Mutating a nanobody against Modifier of suppressor tRNAs

The target was Modifier of suppressor tRNAs, or possibly one domain of it. The site lay mostly on its beta strands and partly on its loops, a surface mixing aromatic and aliphatic side chains with histidines, lysines and glutamates.

Target sequence: MKNSITQDQFEDIQFDPSLVVVQKEHTHGKEWHITTLYVFDKVGDKTAVAIYEREITAQGTTYSKVK

Starting nanobody: QLQLVESGGGLVQPGGSLRLSCEASGFTSDILYMGWYRQAPGKQRELVAFIGSLGGTLYADSVKGRFTISRDNAKNTVYLQMNSLRPEDTAIYYCATLVREGDSVEGFKEYWGKGTPVTVSS

Predicted complex (target, then binder):
């Protein structure tokens, strides 16, 4: 279940040096772009404990907490 | 397992309309996008339209103003309304989706339907 979050909340996760975060990108053309942040308890873990998304479209940008 | 089933294709005269449907069964709520691609004989498969999980849309230039993609989240179904059809729209139309399966960074999977043929001819 996805919950809306703010840009600041997303960026707090994205740039927090104390977190183990892996960032993945998906795109279609120049107009659609998803950035996914996978947060882990520790380096080497394979299952994320939290997941966040930024979706960029021609109609705007949205941010959500996936897990 | 996840399955995509297209329907609504057929034979139509130039200037006519068709509505394609793509129903997703076995899907979770983690669909990142659903979209339509088409392939005519002897040509490369091309994106027609797609819709992201939050409603953002993208259209190929060749169909802008004539085709409309929409989604019914309650039914996990995406639609392609095709108006003012032209002979060059003749192709097999495929539904495709990108899904996040699980909580691993490698859990993105692309699923494709078997396609529904559309013929625009007098």
């Amino acid at each position: 279940m996805k919950n809306s979050i703010t840009q600041d909340q997303f960026e707090d996760i994205q740039f927090d040096p104390s977190l183990v975060v892996v960032q993945k990108e998906h795109t279609h053309g120049k107009e659609w772009h998803i950035t996914t942040l996978y947060v882990f308890d520790k380096v080497g873990d394979k299952t994320a404990v939290a997941i966040y998304e930024r979706e960029i479209t021609a109609q705007g940008t949205t941010y959500s907490k996936v897990k | 397992q996840l399955q995509l089933v297209e329907s609504g294709g057929g034979l139509v005269q130039p200037g006519g309309s068709l509505r394609l449907s793509c129903e997703a069964s076995g899907f979770t709520s983690d669909i990142l996008y659903m979209g339509w691609y088409r392939q005519a004989p002897g040509k490369q498969r091309e994106l027609v339209a797609f819709i992201g999980s939050l409603g953002g849309t993208l259209y190929a230039d060749s169909v802008k103003g004539r085709f409309t993609i929409s989604r019914d989240n309650a039914k996990n179904t995406v639609y392609l309304q095709m108006n003012s059809l032209r002979p060059e729209d003749t192709a097999i139309y495929y539904c495709a989706t990108l899904v996040r399966e699980g909580d691993s960074v490698e859990g993105f999977k692309e699923y494709w339907g078997k396609g529904t043929p559309v013929t625009v001819s007098s």

All structures here were computed, and every verdict on binding is a prediction drawn from them rather than a measurement. Residues are numbered sequentially along each chain, without an antibody numbering scheme. Each mutant was made from the running best and compared with it, beginning with the starting nanobody, which could not be placed on the target with confidence.

1. L54N, in CDR2, had a large positive predicted effect. The new Asn54 lay against target Glu55 and Thr62, hydrogen bonding to Glu55 through its backbone and to Thr62 through its side chain. An amide can pair with a threonine hydroxyl as leucine cannot, which may explain the gain, although there was no reliable earlier pose for comparison. This mutant became the running best.

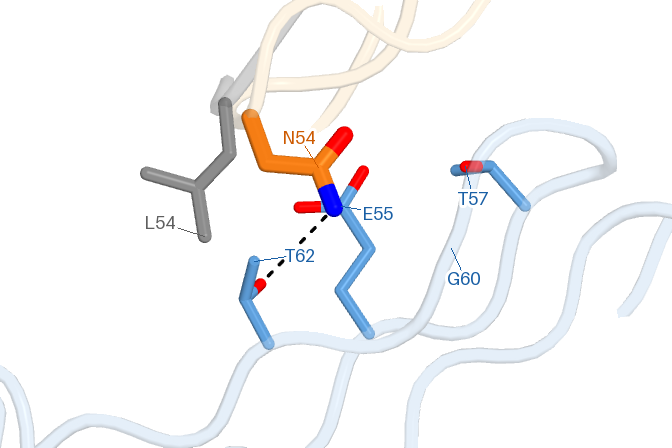
L54N, with the old side chain in gray, the new one in orange, and target Glu55, Thr57, Gly60 and Thr62 in blue. The close-ups each come from a single predicted structure, whose polar contacts are dashed; some don't hold up in repeat predictions, and the text doesn't count them.

2. V105P, in CDR3, left the ranking about the same. Valine and proline both nestled against target Val22, Lys24, Tyr38 and Phe40, suggesting that either small nonpolar side chain suited this patch. Binder Arg100 lost its contact with target Ile51. The running best kept valine.

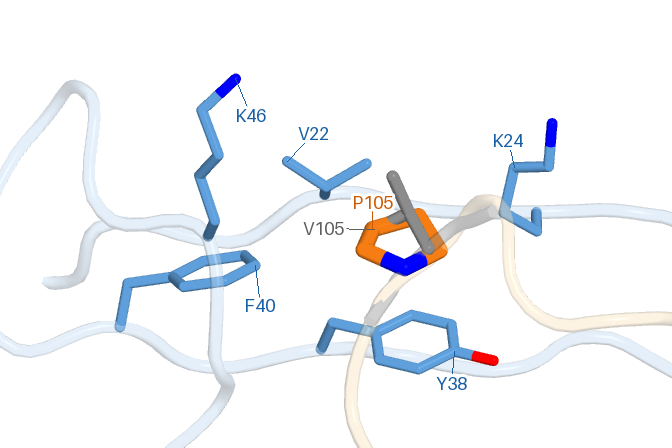
V105P beside target Val22, Lys24, Tyr38 and Phe40.

3. With G52N, in CDR2, the modelled interface deteriorated. Glycine had only grazed target Trp32 and Glu55, whereas asparagine pressed against both and hydrogen bonded to Glu55. Binder Tyr33 also gained contacts, but binder Ser53 lost its hydrogen bonds to target Glu55, and binder Tyr37 lost its bond to target His28. The added bulk probably disturbed interactions worth more than those it created, and glycine stayed.

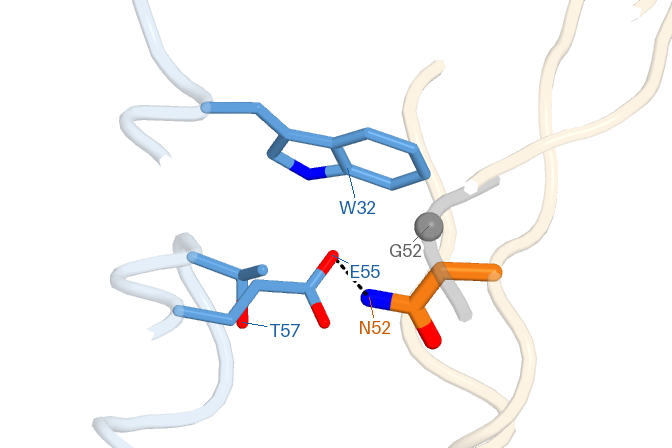
G52N near target Trp32, Glu55 and Thr57.

4. R100S, in CDR3, ranked far worse. Arg100 had formed a salt bridge with target Glu53, hydrogen bonded to target Thr36 and rested on target Ile51, despite the nearby positive charge of target Lys2. Serine has neither the reach nor the charge to reproduce that arrangement, which may be why no dependable pose emerged. The mutation was dropped.

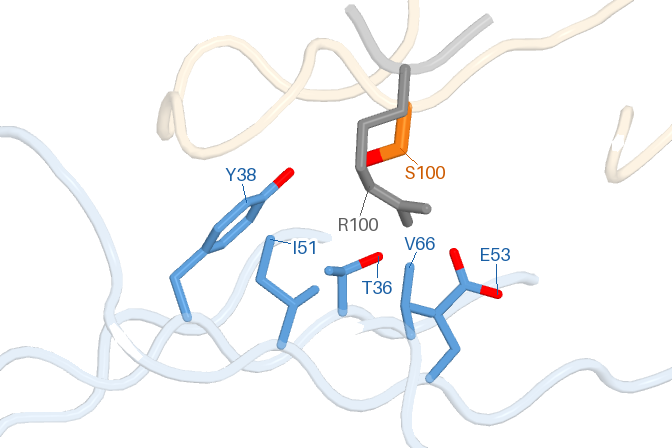
R100S with target Thr36, Tyr38, Ile51 and Glu53.

5. R100Y also had a strongly negative predicted effect. Tyrosine offers bulk and a hydroxyl, yet the nanobody's placement again became uncertain. Size alone apparently could not replace arginine's flexible, charged reach toward target Glu53, so Arg100 remained.

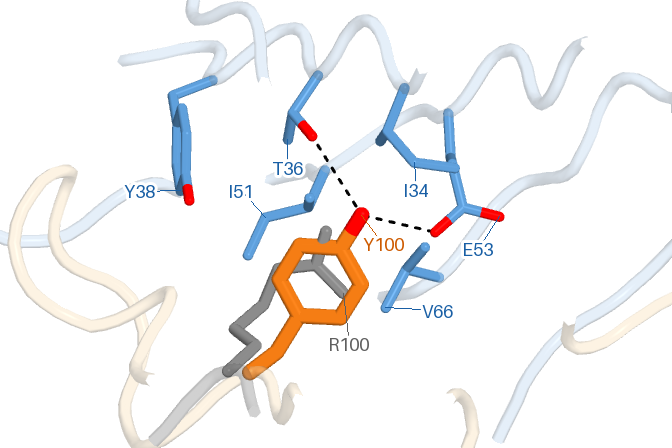
R100Y with target Ile34, Thr36, Ile51 and Glu53.

6. F50W, in CDR2, weakened the modelled interaction. Phenylalanine had touched target His28 and Trp32, while tryptophan kept only His28. Binder Tyr33 lost its hydrogen bond to that histidine, and binder Phe108 came away from target Lys24 and Thr36. The larger ring may have shifted the way the nanobody sat, and it was not kept.

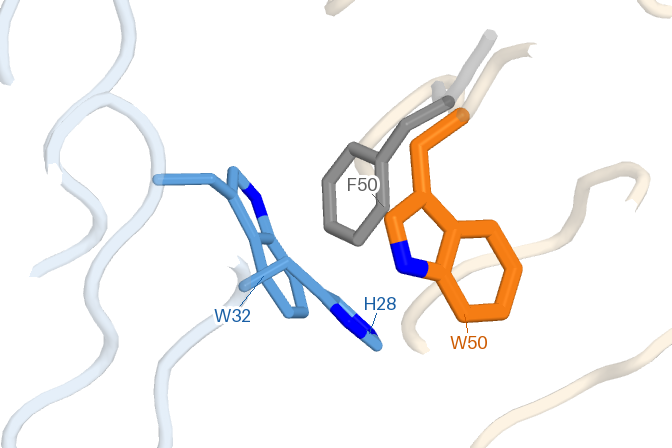
F50W beside target His28 and Trp32.

7. L58E in CDR2, together with L98E and V105P in CDR3, greatly improved the modelled interface. Binder Leu58 had leaned on target Glu31, whereas Glu58 lay along target Gly29 and Lys30 and hydrogen bonded to the backbone of target Lys30 and Glu31. A carboxylate is a natural partner for backbone NH groups in a loop. Binder Glu98 replaced leucine's packing against target His26 with a hydrogen bond, and Pro105 covered the same patch as valine. Since V105P alone had been neutral, one or both glutamates probably contributed, but their shares could not be separated. All three mutations entered the running best.

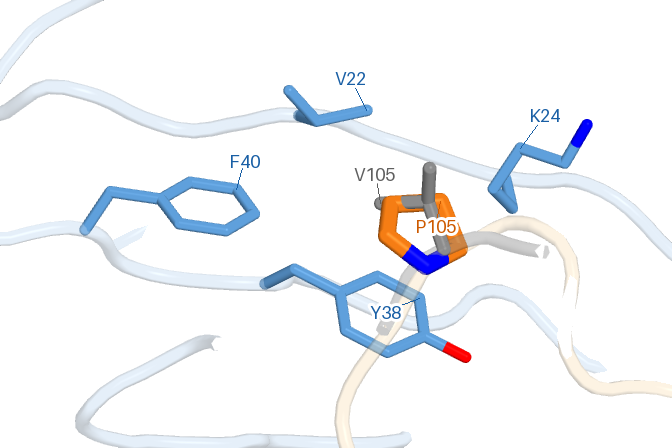
V105P, one of this mutant's mutations, with target Val22, Lys24, Tyr38 and Phe40.

8. E98Q ranked better and was carried forward. Glu98 had hydrogen bonded to target His26, while Gln98 had no persistent target contact, so the contacts did not explain the gain. One possibility is that a neutral amide costs less than a carboxylate to shield from water near an interface.

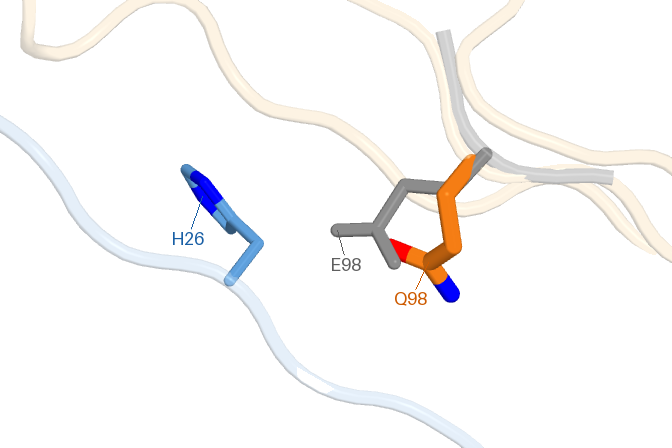
E98Q near target His26.

9. F108M, in CDR3, made no appreciable predicted difference. Methionine lay against target His26 just as phenylalanine had, suggesting that this contact did not need an aromatic ring. The running best was unchanged.

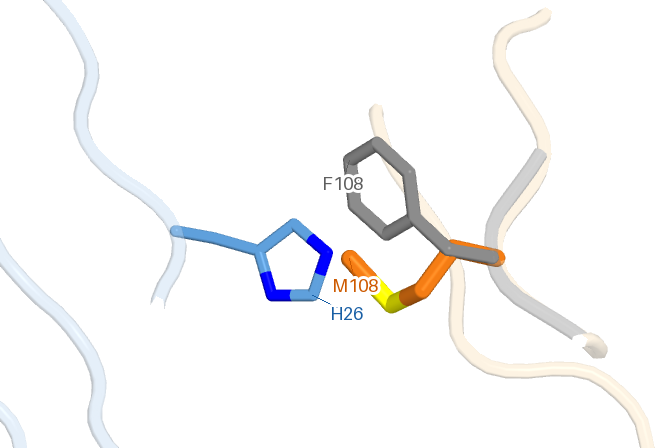
F108M beside target His26.

10. F50S ranked about level with the running best and was not adopted. Serine gave up the ring's contacts with target His28, Gly29 and Trp32, and binder Tyr33 and Tyr37 each lost an interaction with His28. Meanwhile, binder Gln98 settled against target His26 and Trp32, and binder Ser53 gained a hydrogen bond to target Glu55. Those gains may have offset the losses.

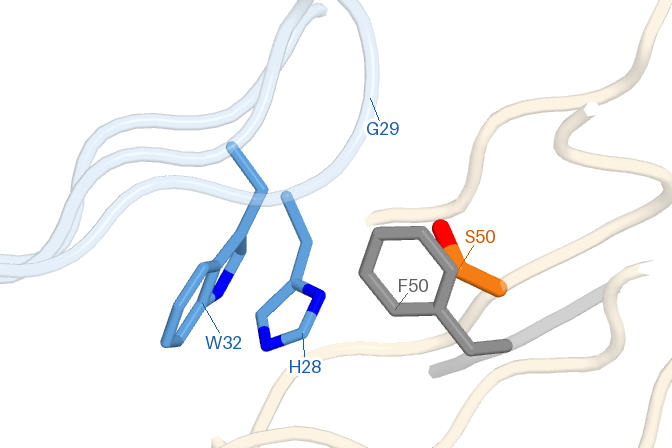
F50S with target His28, Gly29 and Trp32.

11. The combination of F50N and G56Y in CDR2 with R100N was expected to hurt badly. No reliable pose remained, where previously Phe50 had met the target's His28 region, Gly56 had skimmed target Thr57 and Gln59, and Arg100 had paired with target Glu53. The earlier Arg100 mutants made loss of the arginine a plausible cause, though the other mutations could have contributed. None was retained.

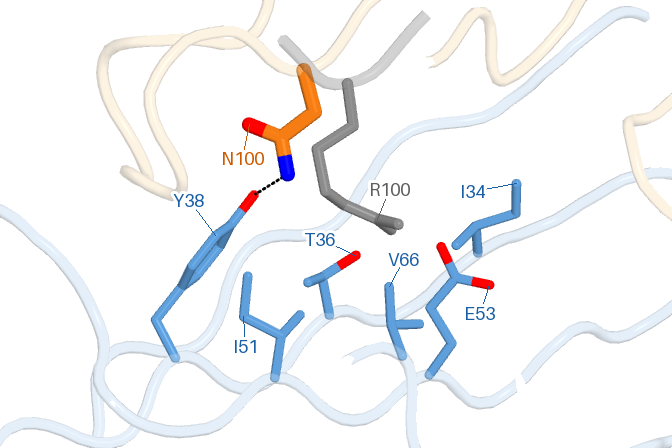
R100N, one of the combined mutations, with target Thr36, Ile51 and Glu53.

12. S104T, in CDR3, was predicted to be roughly neutral. Serine had made only glancing contact with target Tyr38 and Lys46, and threonine formed a hydrogen bond to Tyr38 through its backbone. The extra bond brought no clear benefit, and serine stayed.

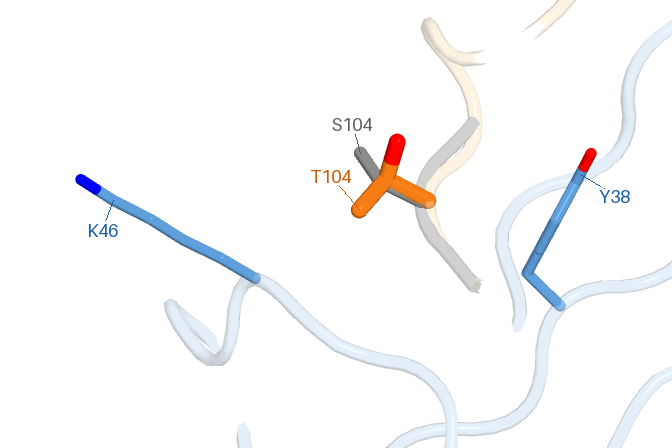
S104T near target Tyr38 and Lys46.

13. F50P made the modelled interaction much weaker and was discarded. Proline lost the ring's contacts with target His28, Gly29 and Trp32, but serine had lost those without penalty. The likelier problem was therefore proline's constrained backbone and missing NH, which could distort this part of the nanobody. Binder Leu32 also lost contact with target Trp32.

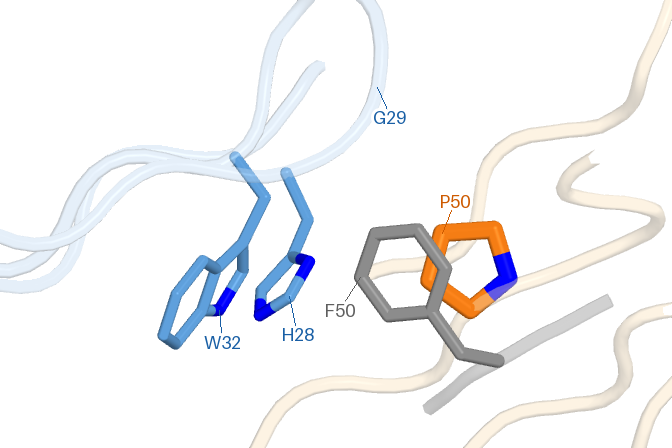
F50P with target His28, Gly29 and Trp32.

14. With F108T, the modelled interface neither improved nor deteriorated appreciably. Even this smaller, partly polar side chain maintained contact with target His26. Taken with the methionine result, that pointed to a tolerant position. The running best kept Phe108.

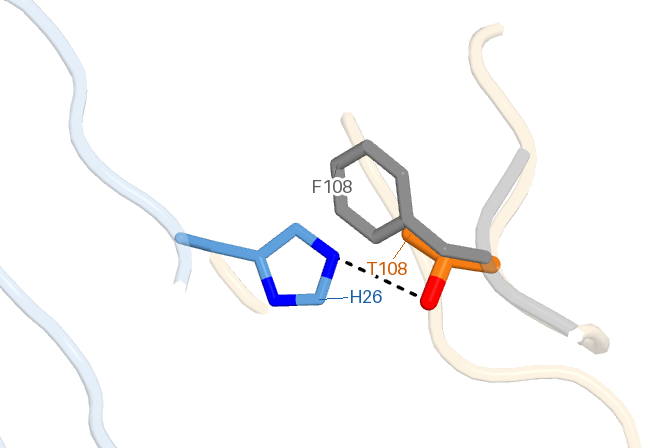
F108T beside target His26.

15. N54R, P105R and F108D together ranked far worse. Arg54 reached target Ser4 and Ser64 but lost asparagine's hydrogen bonds to target Thr62 and the backbone of target Glu55. Arg105 kept contact with target Val22 and Tyr38 and bonded to target Lys24 through its backbone, but no longer covered target Phe40. Asp108 gained a salt bridge with that lysine and a hydrogen bond to target His26. The new polar contacts seemingly did not repay the lost fit, although no single mutation could be blamed. The set was rejected.

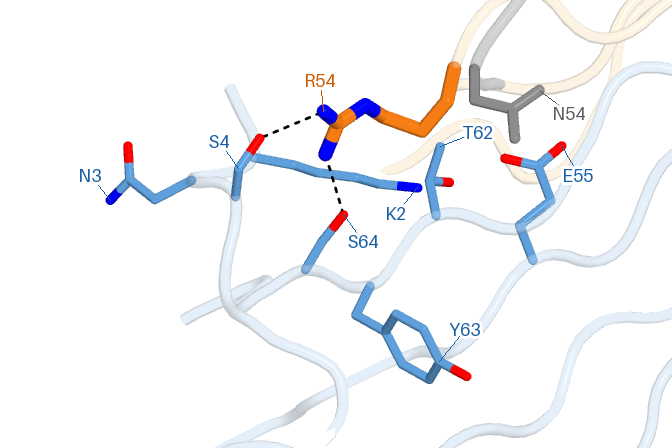
N54R, one of this mutant's mutations, with target Ser4, Glu55, Thr62 and Ser64.

16. L32K in CDR1, F50Q in CDR2 and D103H in CDR3 had a large negative predicted effect as a group. Binder Lys32 gained a salt bridge with target Glu53, but lost leucine's contact with target Trp32 and sat near the like charge of target Lys2. Gln50 engaged only target His28. His103 preserved the backbone pairing with target Ala48, while aspartate's salt bridge to target Lys67 became a hydrogen bond. Binder Asp61 also lost its salt bridge with target Lys30. Poorer charge matching and lost nonpolar contact may both have mattered, and none of these mutations was kept.

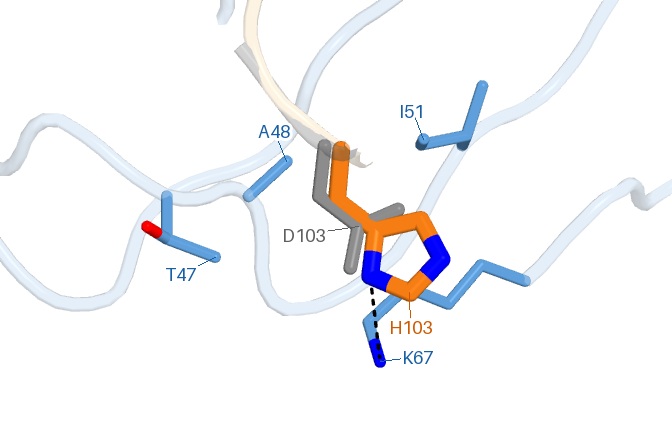
D103H, one of the combined mutations, with target Thr47, Ala48, Ile51 and Lys67.

17. R100L caused the modelled interface to deteriorate sharply. Leucine found nonpolar contacts with target Tyr38 and Ile51, but could supply neither the salt bridge to target Glu53 nor the hydrogen bond to target Thr36. As with serine and tyrosine, the result suggested that this position needed a long, positively charged side chain. Arg100 stayed.

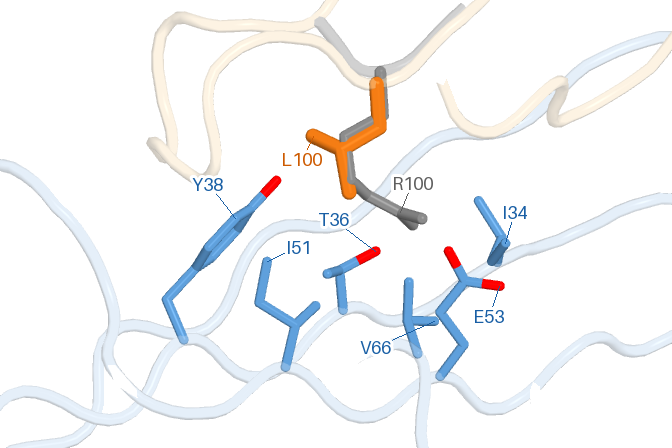
R100L with target Thr36, Tyr38, Ile51 and Glu53.

18. D30L, in CDR1, was expected to hurt and was not carried forward. Aspartate had formed a salt bridge with target Lys2 while lying close to the negative charge of target Glu53. Leucine removed both interactions and rested against target Lys2 and Val66, and binder Leu32 lost contact with target Ile34. The salt bridge was probably worth more than relief from the repulsion.

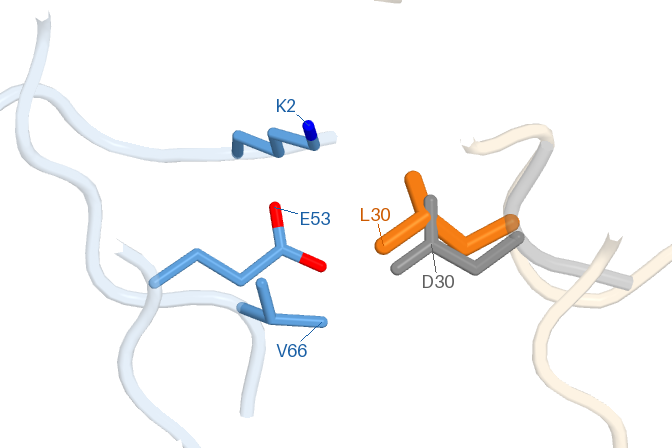
D30L near target Lys2, Glu53 and Val66.

19. N54P ranked far worse, leaving the running best in place. Proline still touched target Glu55 and Thr62 but made none of asparagine's hydrogen bonds to them. It has neither a backbone NH nor a polar side chain, so the result supported the inference that hydrogen bonding made asparagine valuable here. Binder Leu32 also came away from target Trp32 and Ile34.

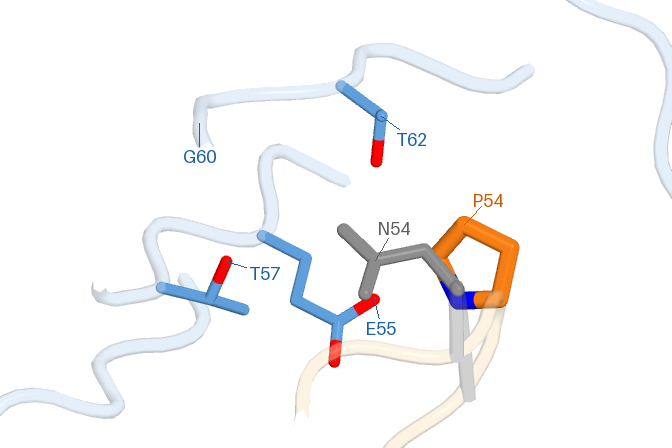
N54P with target Glu55, Thr57, Gly60 and Thr62.

The overall best was mutant 8, carrying L54N, L58E, L98Q and V105P relative to the start. It ranked far better than the starting nanobody, and its interface was predicted with confidence.

Final nanobody: QLQLVESGGGLVQPGGSLRLSCEASGFTSDILYMGWYRQAPGKQRELVAFIGSNGGTEYADSVKGRFTISRDNAKNTVYLQMNSLRPEDTAIYYCATQVREGDSPEGFKEYWGKGTPVTVSS

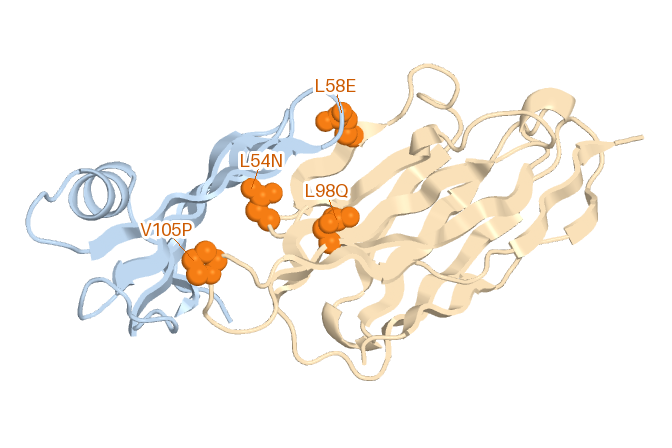
The final complex, with the target in pale blue, the binder in pale orange, and side chains that differ from the start as orange spheres.

For this target, the predictions most clearly favored two polar anchors on the binder. One was asparagine at 54, hydrogen bonding to target Glu55 and Thr62. The other was arginine at 100, reaching target Glu53 and Thr36. They also favored an acidic residue at binder position 30, opposite target Lys2. Glutamate at 58, against the target's Lys30 loop, and aspartate at 103, facing target Lys67, appeared suitable too, though both positions were changed only in combinations.

Around those anchors, the favored model placed binder Leu32 against target Trp32 and Ile34, and binder Tyr33 and Tyr37 around target His28. A small nonpolar residue, valine or proline, suited binder position 105, and neutral glutamine was preferred to glutamate at 98. There was more freedom at binder positions 104 and 108, and position 50 accepted phenylalanine or serine.

The predictions argued against replacing binder Arg100, putting proline at 50 or 54, or enlarging Gly52 to asparagine or Phe50 to tryptophan. They favored preserving the established polar contacts, since mutants that gained a hydrogen bond or salt bridge while disturbing these often ranked worse.